Reading a nanobody interface, one mutant at a time

The starting design is a nanobody that lies against a largely helical patch of a DUF86 domain-containing protein from Sphingomonadaceae.

Target sequence: MGRPLTDLDLRLAAELDHARDMLVMMGDELSTDFAVVSRHGLSLQAIDIVGQMLGHIANVVRSEDRPHAVEQIGMCDLKAKLSRAA

Starting design: QVQLQESGGGLVQAGGSLRVSCAASGRSVSDLIMAWFRQAPGKEREFLAAMGLAGFTVYGDSVRGRFTISRDYAKNSVDLQLDGLRPEDTAVYYCAADDNGFVRLLGGEADYWGQGTQVTVSS

The two are predicted to dock like this:
Amino acid sequence: MGRPLTDLDLRLAAELDHARDMLVMMGDELSTDFAVVSRHGLSLQAIDIVGQMLGHIANVVRSEDRPHAVEQIGMCDLKAKLSRAA
Amino acid sequence: QVQLQESGGGLVQAGGSLRVSCAASGRSVSDLIMAWFRQAPGKEREFLAAMGLAGFTVYGDSVRGRFTISRDYAKNSVDLQLDGLRPEDTAVYYCAADDNGFVRLLGGEADYWGQGTQVTVSS
């Protein structure tokens, strides 16, 4: 069910959000040049996917009800991996 | 599945502004890669802007600096703010969404399309 959050849990989530923010900043900078977007679209797509993954993982880590937080994930592959029971 | 509905089009004077909105149903806009296109009669559909899943943005060269894409999670919509409008911006504006196909959207392909909203800019 719910579990107590620790200061470490909150700091881990914050670092994941920071990493996501760095990827978003990188994507924004690279995407100002449409030639880069055209040539490297798959790399920009990968940056986008990883950024979203980091954000979702951060939300799970900071949640008092982690199974509920996992259910809110829209990325199907990530949700499935995090929902596996031990 | 996902349904997209554009709104906010209309008639505006050159130099004016409009905000077009794309409401999504069936899925959260946070789970969709969303983009805006436009098409004038007799012309090919033109990519305008896209927003990735993580939130970074891409703009076509013709609209960079004038148009701004944003998400509104409360309304479950993706909006395009159209500033500095010119008569050549006259077109039907289309919203599009795709599950994981950021590159597909840049190529003009998408899983879901709206019906479009007319923007007319008079000189």
């Amino acid at each position: 069910m719910g579990r107590p959050l620790t200061d470490l849990d909150l700091r881990l989530a914050a670092e994941l959000d920071h990493a996501r923010d760095m990827l978003v900043m990188m994507g924004d900078e690279l995407s100002t040049d449409f030639a880069v977007v055209s040539r490297h679209g798959l790399s920009l797509q990968a940056i986008d996917i990883v950024g979203q993954m980091l954000g979702h993982i951060a939300n799970v880590v900071r949640s008092e009800d982690r199974p509920h937080a996992v259910e809110q994930i829209g990325m199907c592959d990530l949700k499935a991996k995090l929902s596996r029971a031990a | 599945q996902v349904q997209l509905q554009e709104s906010g089009g209309g008639l505006v004077q050159a130099g004016g502004s409009l905000r077009v909105s794309c409401a999504a149903s069936g899925r959260s806009v946070s789970d969709l890669i969303m983009a805006w296109f436009r098409q004038a009669p007799g012309k090919e559909r033109e990519f305008l802007a896209a927003m990735g899943l993580a939130g970074f943005t891409v703009y076509g060269d013709s609209v960079r600096g004038r148009f701004t894409i944003s998400r509104d999670y409360a309304k479950n919509s993706v909006d395009l703010q159209l500033d500095g409008l010119r008569p050549e911006d006259t077109a039907v504006y289309y919203c599009a969404a795709d599950d994981n196909g950021f590159v597909r959207l840049l190529g003009g392909e998408a899983d879901y399309w709206g019906q479009g909203t007319q923007v007319t800019v008079s000189s």

All structures and binding effects here are computed predictions, not measurements. Numbering is sequential along each chain, not an antibody scheme, and residues are the binder's unless assigned to the target.

In CDR2, the backbones of L53 and A54 hydrogen-bond to target D48, F56 lies against target G27, D28, L44 and D48, and V58 meets target S31, F34 and V37. In CDR3, N100, F102 and V103 make backbone hydrogen bonds with target Q45, while L106 rests on target V37. CDR1 reaches target Q52 and G74, and framework residues F47 and R64 also touch the target. Each mutant is made from the baseline, the best design so far, and its changes are kept only if predicted binding improves.

1. Problem: Does L106E make the binder bind the target better? Solution: No, it is predicted to bind far worse. L106 in CDR3 rests on target V37, whereas the mutant has no reliable pose. A carboxylate is probably a poor substitute for leucine against a nonpolar valine.

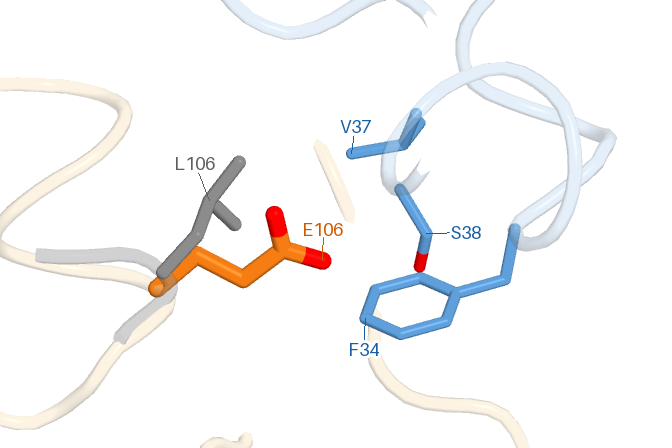
L106E near target F34, V37 and S38, laid onto the baseline pose, with the old side chain gray, the new one orange and target residues blue. Only one of the repeated predictions is pictured each time, with dashes for its possible hydrogen bonds; the text counts only contacts that most of the models share.

2. Problem: Does binding survive G101R intact? Solution: Yes, predicted binding is about the same. Glycine and arginine alike only graze target Q45, so this CDR3 position seems to have room to spare. D31 gains a hydrogen bond to target Q52 and L53 a contact with target D48, without evident benefit.

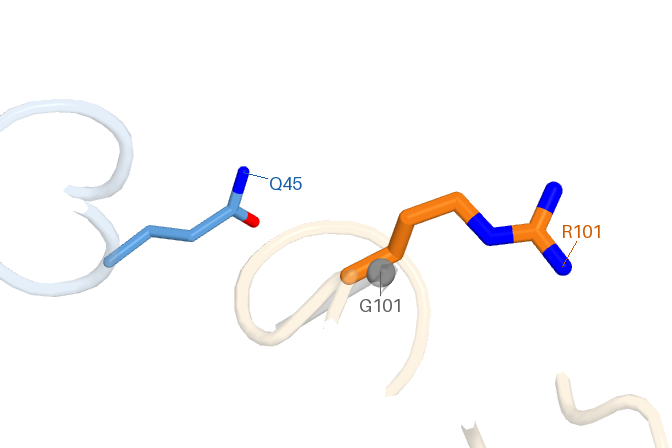
G101R beside target Q45.

3. Problem: Would you regret ordering F56S with Y59L? Solution: Probably; predicted binding gets far worse. In CDR2, F56 covers target G27, D28, L44 and D48, while Y59 only brushes target F34. The mutant cannot be placed with confidence. Losing the broad ring at 56 is a plausible cause, though the two changes are not separated.

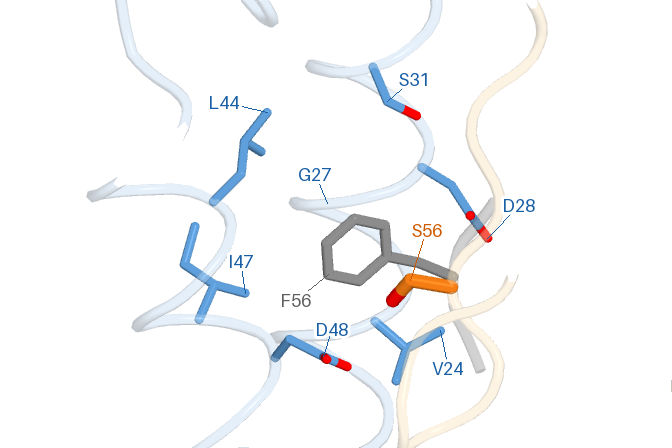
F56S laid onto the baseline pose, near target G27, D28, L44 and D48.

4. Problem: Do F56H and Y59Q give a better, worse or equivalent binder? Solution: A far worse one, by prediction, with no dependable pose. Histidine keeps a ring at 56, but a smaller, more polar one that may cover target G27 and L44 poorly. The loss of Y59 could also contribute.

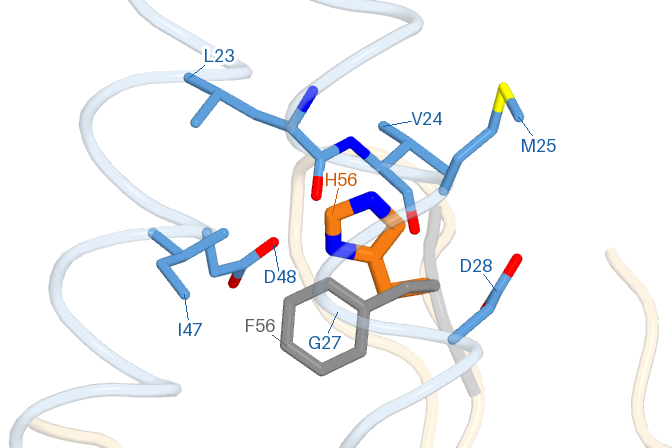
F56H laid onto the baseline pose, near target V24, G27, D28 and D48.

5. Problem: Do G52N and V58L weaken the interaction? Solution: Yes, the modelled interaction is much weaker, and the pose is uncertain. In CDR2, G52 sits at the fringe of target D48, and V58 fits against target S31, F34 and V37. Leucine may not fit where valine does, or asparagine may be unwelcome at 52; this mutant cannot tell us which.

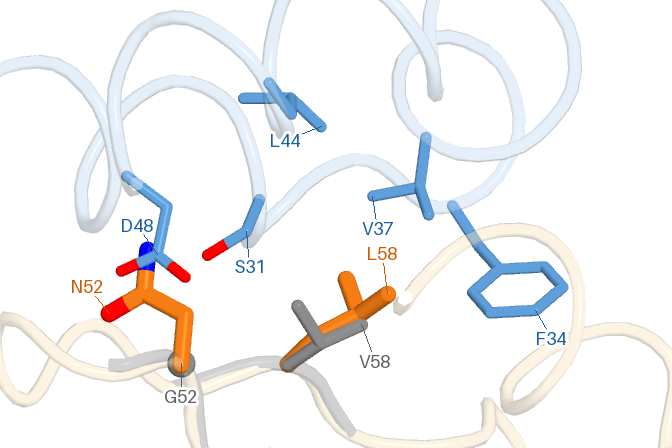
V58L and G52N laid onto the baseline pose, near target S31, F34, V37, L44 and D48.

6. Problem: Does L53E leave the target bound more firmly than the baseline does? Solution: No, less firmly in the prediction. L53 leans on target Q52 and hydrogen-bonds through its backbone to target D48. The mutant's placement is doubtful, perhaps because glutamate replaces a nonpolar contact with a charge close to that aspartate.

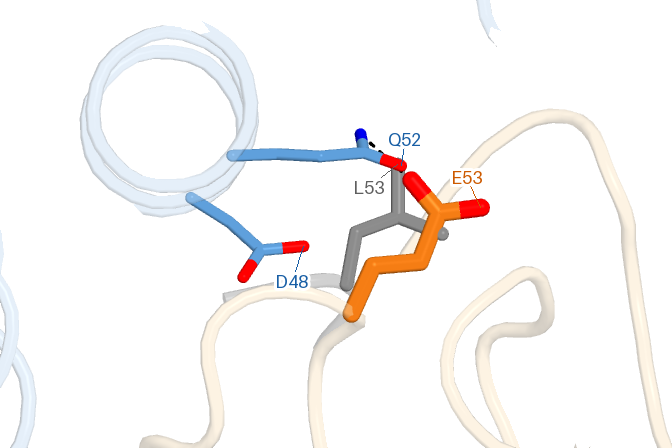
L53E beside target D48 and Q52.

7. Problem: Do T57L and N100L improve binding? Solution: No, computed binding stays about the same. Position 57 in CDR2 keeps its hydrogen bonds to target D28 and S31, as suits bonds made by the backbone. Position 100 loses its backbone bond to target Q45 and now only skims it, at no apparent net cost.

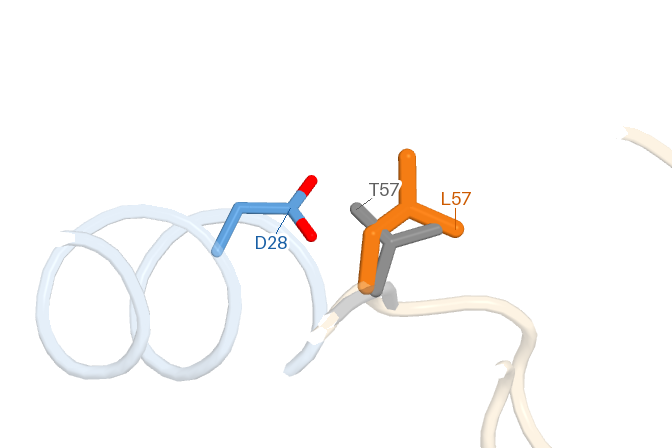
T57L beside target D28.

8. Problem: Does binding survive G52K intact? Solution: No, it is predicted to weaken greatly. G52 hardly reaches target D48, and although lysine might seem a natural partner for that acid, no convincing pose emerges. A charged group may be hard to accommodate so near target L44.

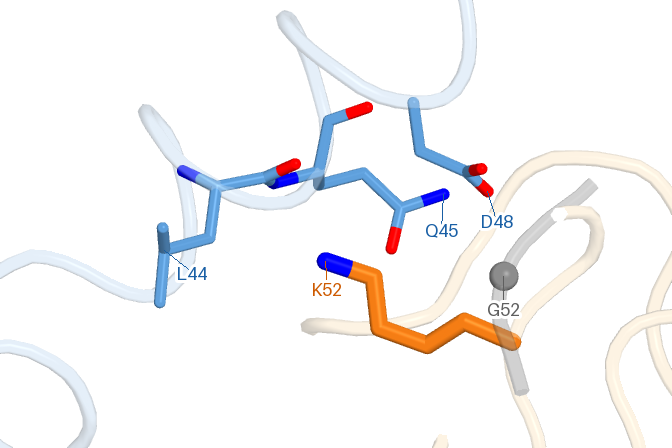
G52K near target L44, Q45 and D48.

9. Problem: Is A54S with V103T an order you would regret? Solution: Probably; predicted binding gets worse. A54 nestles against target D48 and G51, and V103 against target G41, L42 and Q45. The mutant's pose is unsettled. Each change puts a hydroxyl into a nonpolar side chain at the interface, where shedding water may be costly, but neither can be blamed alone.

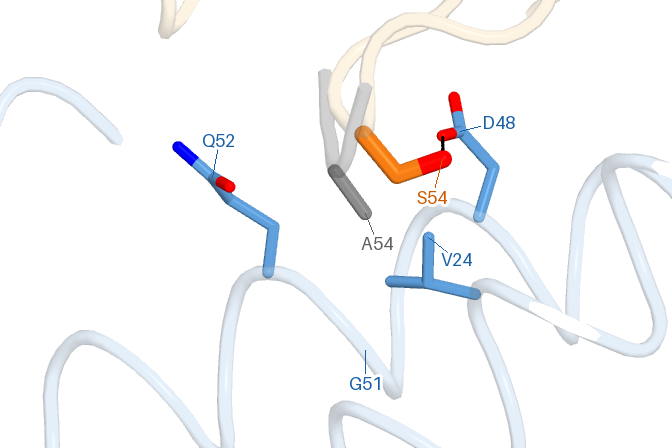
A54S near target V24, D48, G51 and Q52.

10. Problem: Is L106W a better, worse or equivalent binder? Solution: Far worse, according to the prediction. The leucine contact with target V37 gives way to a complex with no trustworthy arrangement. Since glutamate also fares badly, this site seems to need moderate size as well as nonpolar character.

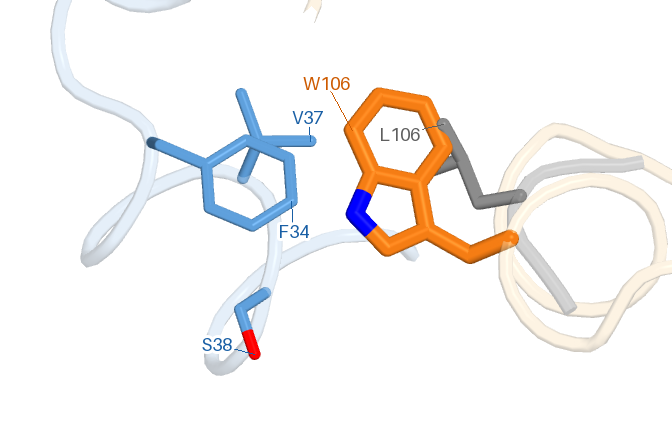
L106W near target F34, V37 and S38.

11. Problem: Do F56Y and V103W weaken the interaction? Solution: Yes, the predicted loss is large, and the binder finds no clear position. Tyrosine adds a hydroxyl to the ring lying over target G27 and L44, while tryptophan adds considerable bulk where V103 meets target G41, L42 and Q45. Either could disturb the fit.

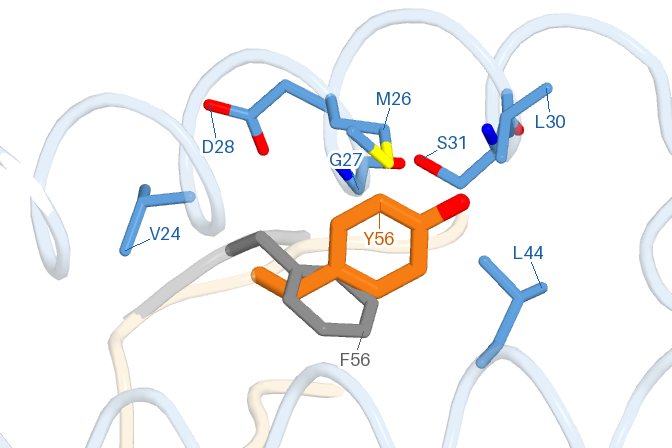
F56Y laid onto the baseline pose, near target V24, G27, D28, S31 and L44.

12. Problem: Do F56H and N100H hold the target more firmly than the baseline does? Solution: No, much less firmly in the model. Neither the ring contacts of F56 nor the backbone bond from N100 to target Q45 can be traced in the uncertain pose. Both mutants carrying F56H fare badly and position 100 tolerates leucine, so suspicion falls on F56H, without proof.

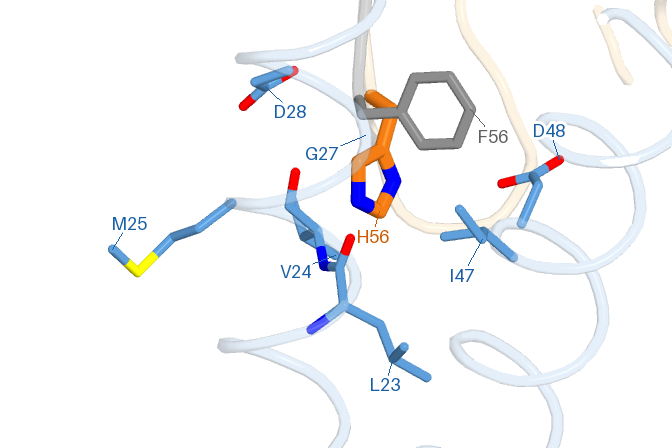
F56H laid onto the baseline pose, near target V24, G27, D28 and D48.

13. Problem: Do G52F and F56W make the binder bind better? Solution: Yes, predicted binding goes up, and this mutant becomes the baseline. Where glycine offers almost nothing, F52 presses against target L44 and D48. W56 keeps the old ring's contacts, extends to target V24, S31 and I47, and hydrogen-bonds to target D28 and the backbone of target V24. Elsewhere, D31 gains hydrogen bonds to target Q52 and H56, while F47 leaves target F34 and A54 loses its close fit with target D48 and G51. Broader aromatic coverage probably explains the gain, but the credit belongs to the pair.

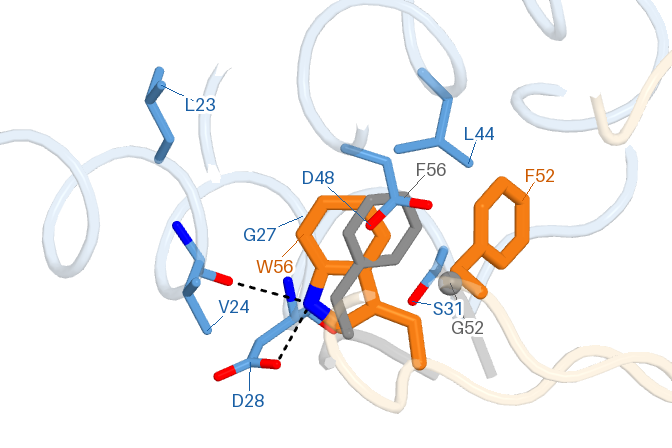
F56W and G52F near target V24, G27, D28, S31, L44 and D48.

14. Problem: Does binding survive D31P and Y59L intact? Solution: No, modelled binding weakens sharply. D31 in CDR1 hydrogen-bonds to target Q52, H56 and the backbone of target G74, whereas proline makes no lasting contact. L59 grazes target F34 just as tyrosine does. Backbone bonds from S30 to target Q52 and from V103 to target Q45 also vanish. The contacts point toward proline, although every mutant lacking Y59 has also fared badly.

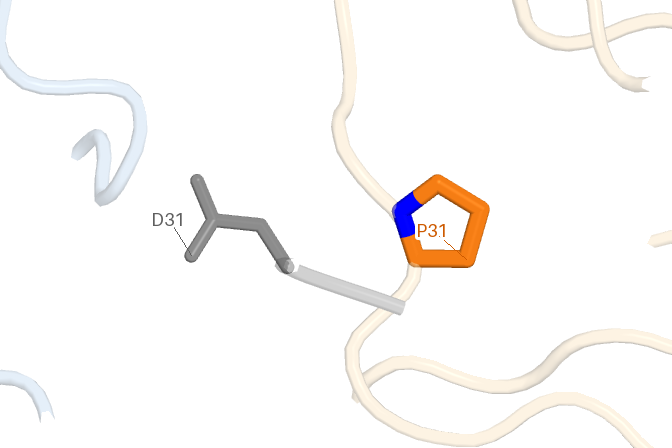
D31P, with the baseline binder laid onto the new pose and no target residue close enough to draw.

15. Problem: Would you regret ordering V103P? Solution: No, it improves predicted binding and becomes the baseline. V103 touches target G41 and L42, with a backbone bond to target Q45. The pose shifts, and P103 settles against target Q45, A46 and I49. I33 and F52 gain contact with target Q45, while S30 and D31 lose their bonds to target Q52, and D31 its bond to target H56. Proline's compact, rigid ring may brace CDR3 in a shape that suits this helix.

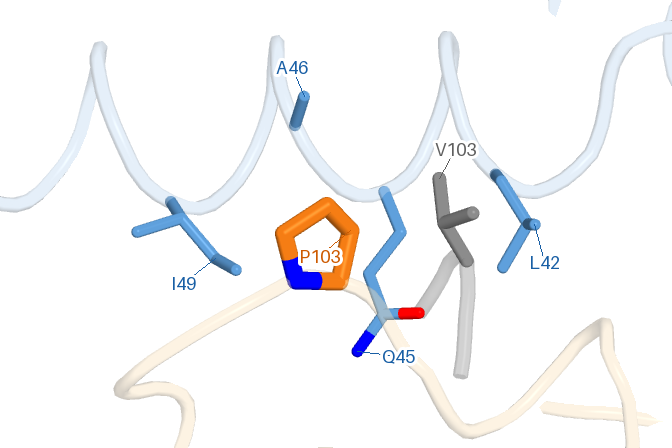
V103P near target L42, Q45, A46 and I49, with the previous baseline laid onto the new pose.

16. Problem: Do D31L and L106W give a better, worse or equivalent binder? Solution: A far worse one, as computed. L31 keeps the contact with target G74. L106 now touches target G41; tryptophan extends this to target V37 and L42 and hydrogen-bonds to the backbone of target V37. However, R104 loses its backbone bond to target Q45, and R27 leaves target C76. The added contacts do not explain the decline. Bulk at 106 may displace the loop, consistent with mutant 10, though D31L could share the blame.

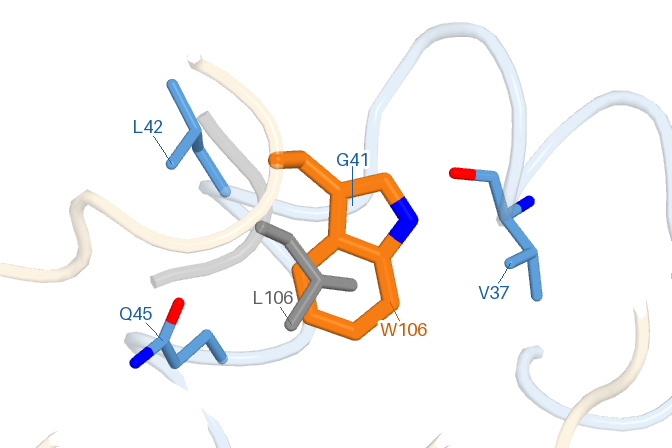
L106W near target V37, G41, L42 and Q45.

17. Problem: Does L53R weaken the interaction? Solution: Yes, the predicted interaction is far weaker. L53 lies against target D48 and Q52, but with arginine no credible pose is found, despite the nearby acid. As glutamate also does poorly, the position seems to dislike long, charged side chains of either sign.

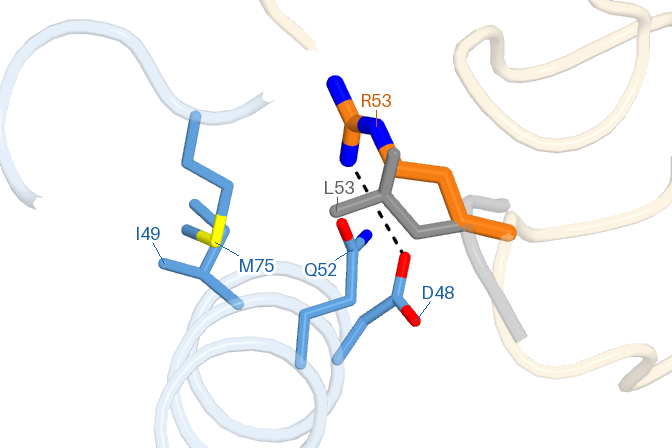
L53R near target D48, I49, Q52 and M75.

18. Problem: Does I33M leave the target bound more firmly than the baseline does? Solution: No, it is expected to bind about as firmly. Both side chains rest against target Q45 from CDR1, so either nonpolar shape seems adequate.

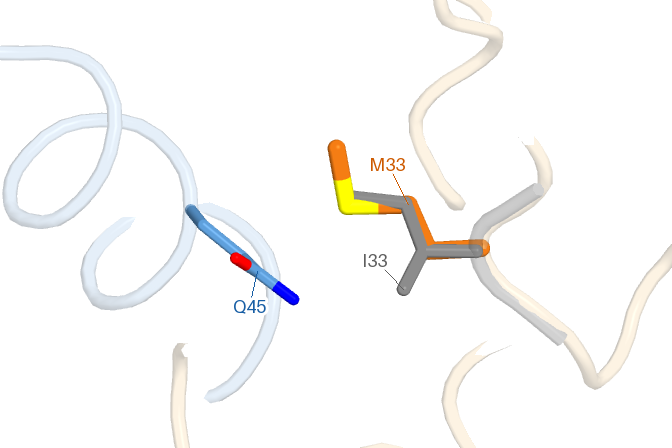
I33M beside target Q45.

19. Problem: Do L53V and F102T make the binder bind better? Solution: Yes, predicted binding rises, and both changes are kept. V53 retains the backbone bond to target D48 and the contact with target Q52, though it no longer lies against D48. T102, like the phenylalanine it replaces, only brushes target Q45 and I49. W56 picks up target I47, and R27 loses its contact with target C76. Smaller side chains may let the loops settle, but the contacts neither clearly explain the gain nor divide the credit.

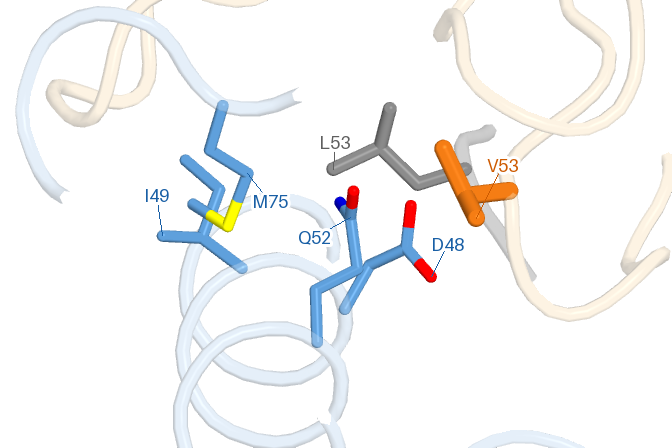
L53V near target D48, I49, Q52 and M75.

The best design carries G52F, L53V, F56W, F102T and V103P. It is predicted to bind far better than the starting design, with a confidently modelled interface.

Final design: QVQLQESGGGLVQAGGSLRVSCAASGRSVSDLIMAWFRQAPGKEREFLAAMFVAGWTVYGDSVRGRFTISRDYAKNSVDLQLDGLRPEDTAVYYCAADDNGTPRLLGGEADYWGQGTQVTVSS

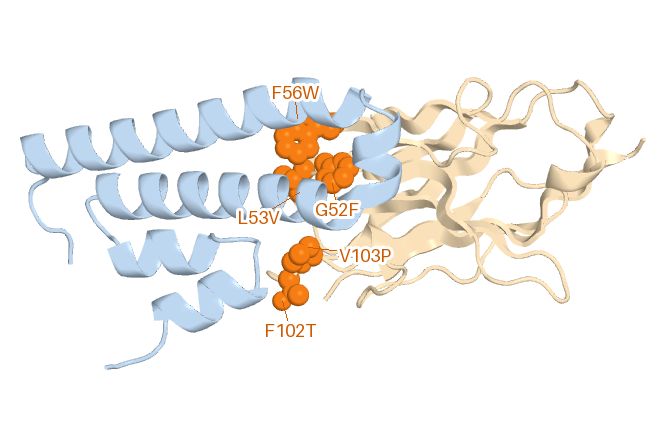
The whole final complex, with the target pale blue, the binder pale orange and side chains that differ from the start as orange spheres.

Against this target, the predictions favor broad aromatic coverage from CDR2. W56 spans the helical surface from target V24, G27, D28 and S31 to target L44, I47 and D48, and hydrogen-bonds to D28. F52, introduced together with it, covers target L44, Q45 and D48. Beside them, modest nonpolar residues are favored: V53 at target Q52, and V58 at target S31 and V37.

In CDR3, the predictions favor proline at 103, against target L42, Q45, A46 and I49, and leucine at 106, against target G41. The main polar anchors use the binder's backbone: V53 and A54 bond to target D48, and R104, L105 and L106 to target Q45. Positions 33, 57, 100, 101 and 102 appear more forgiving.

The predictions argue against lysine at 52, long charged residues at 53, and glutamate or tryptophan at 106. Smaller polar residues or tyrosine at 56, tryptophan or threonine at 103, and replacements for D31 or Y59 also look risky, though these appear only alongside other changes. Around target D48, a close nonpolar fit with backbone hydrogen bonds is favored over adding an opposite charge.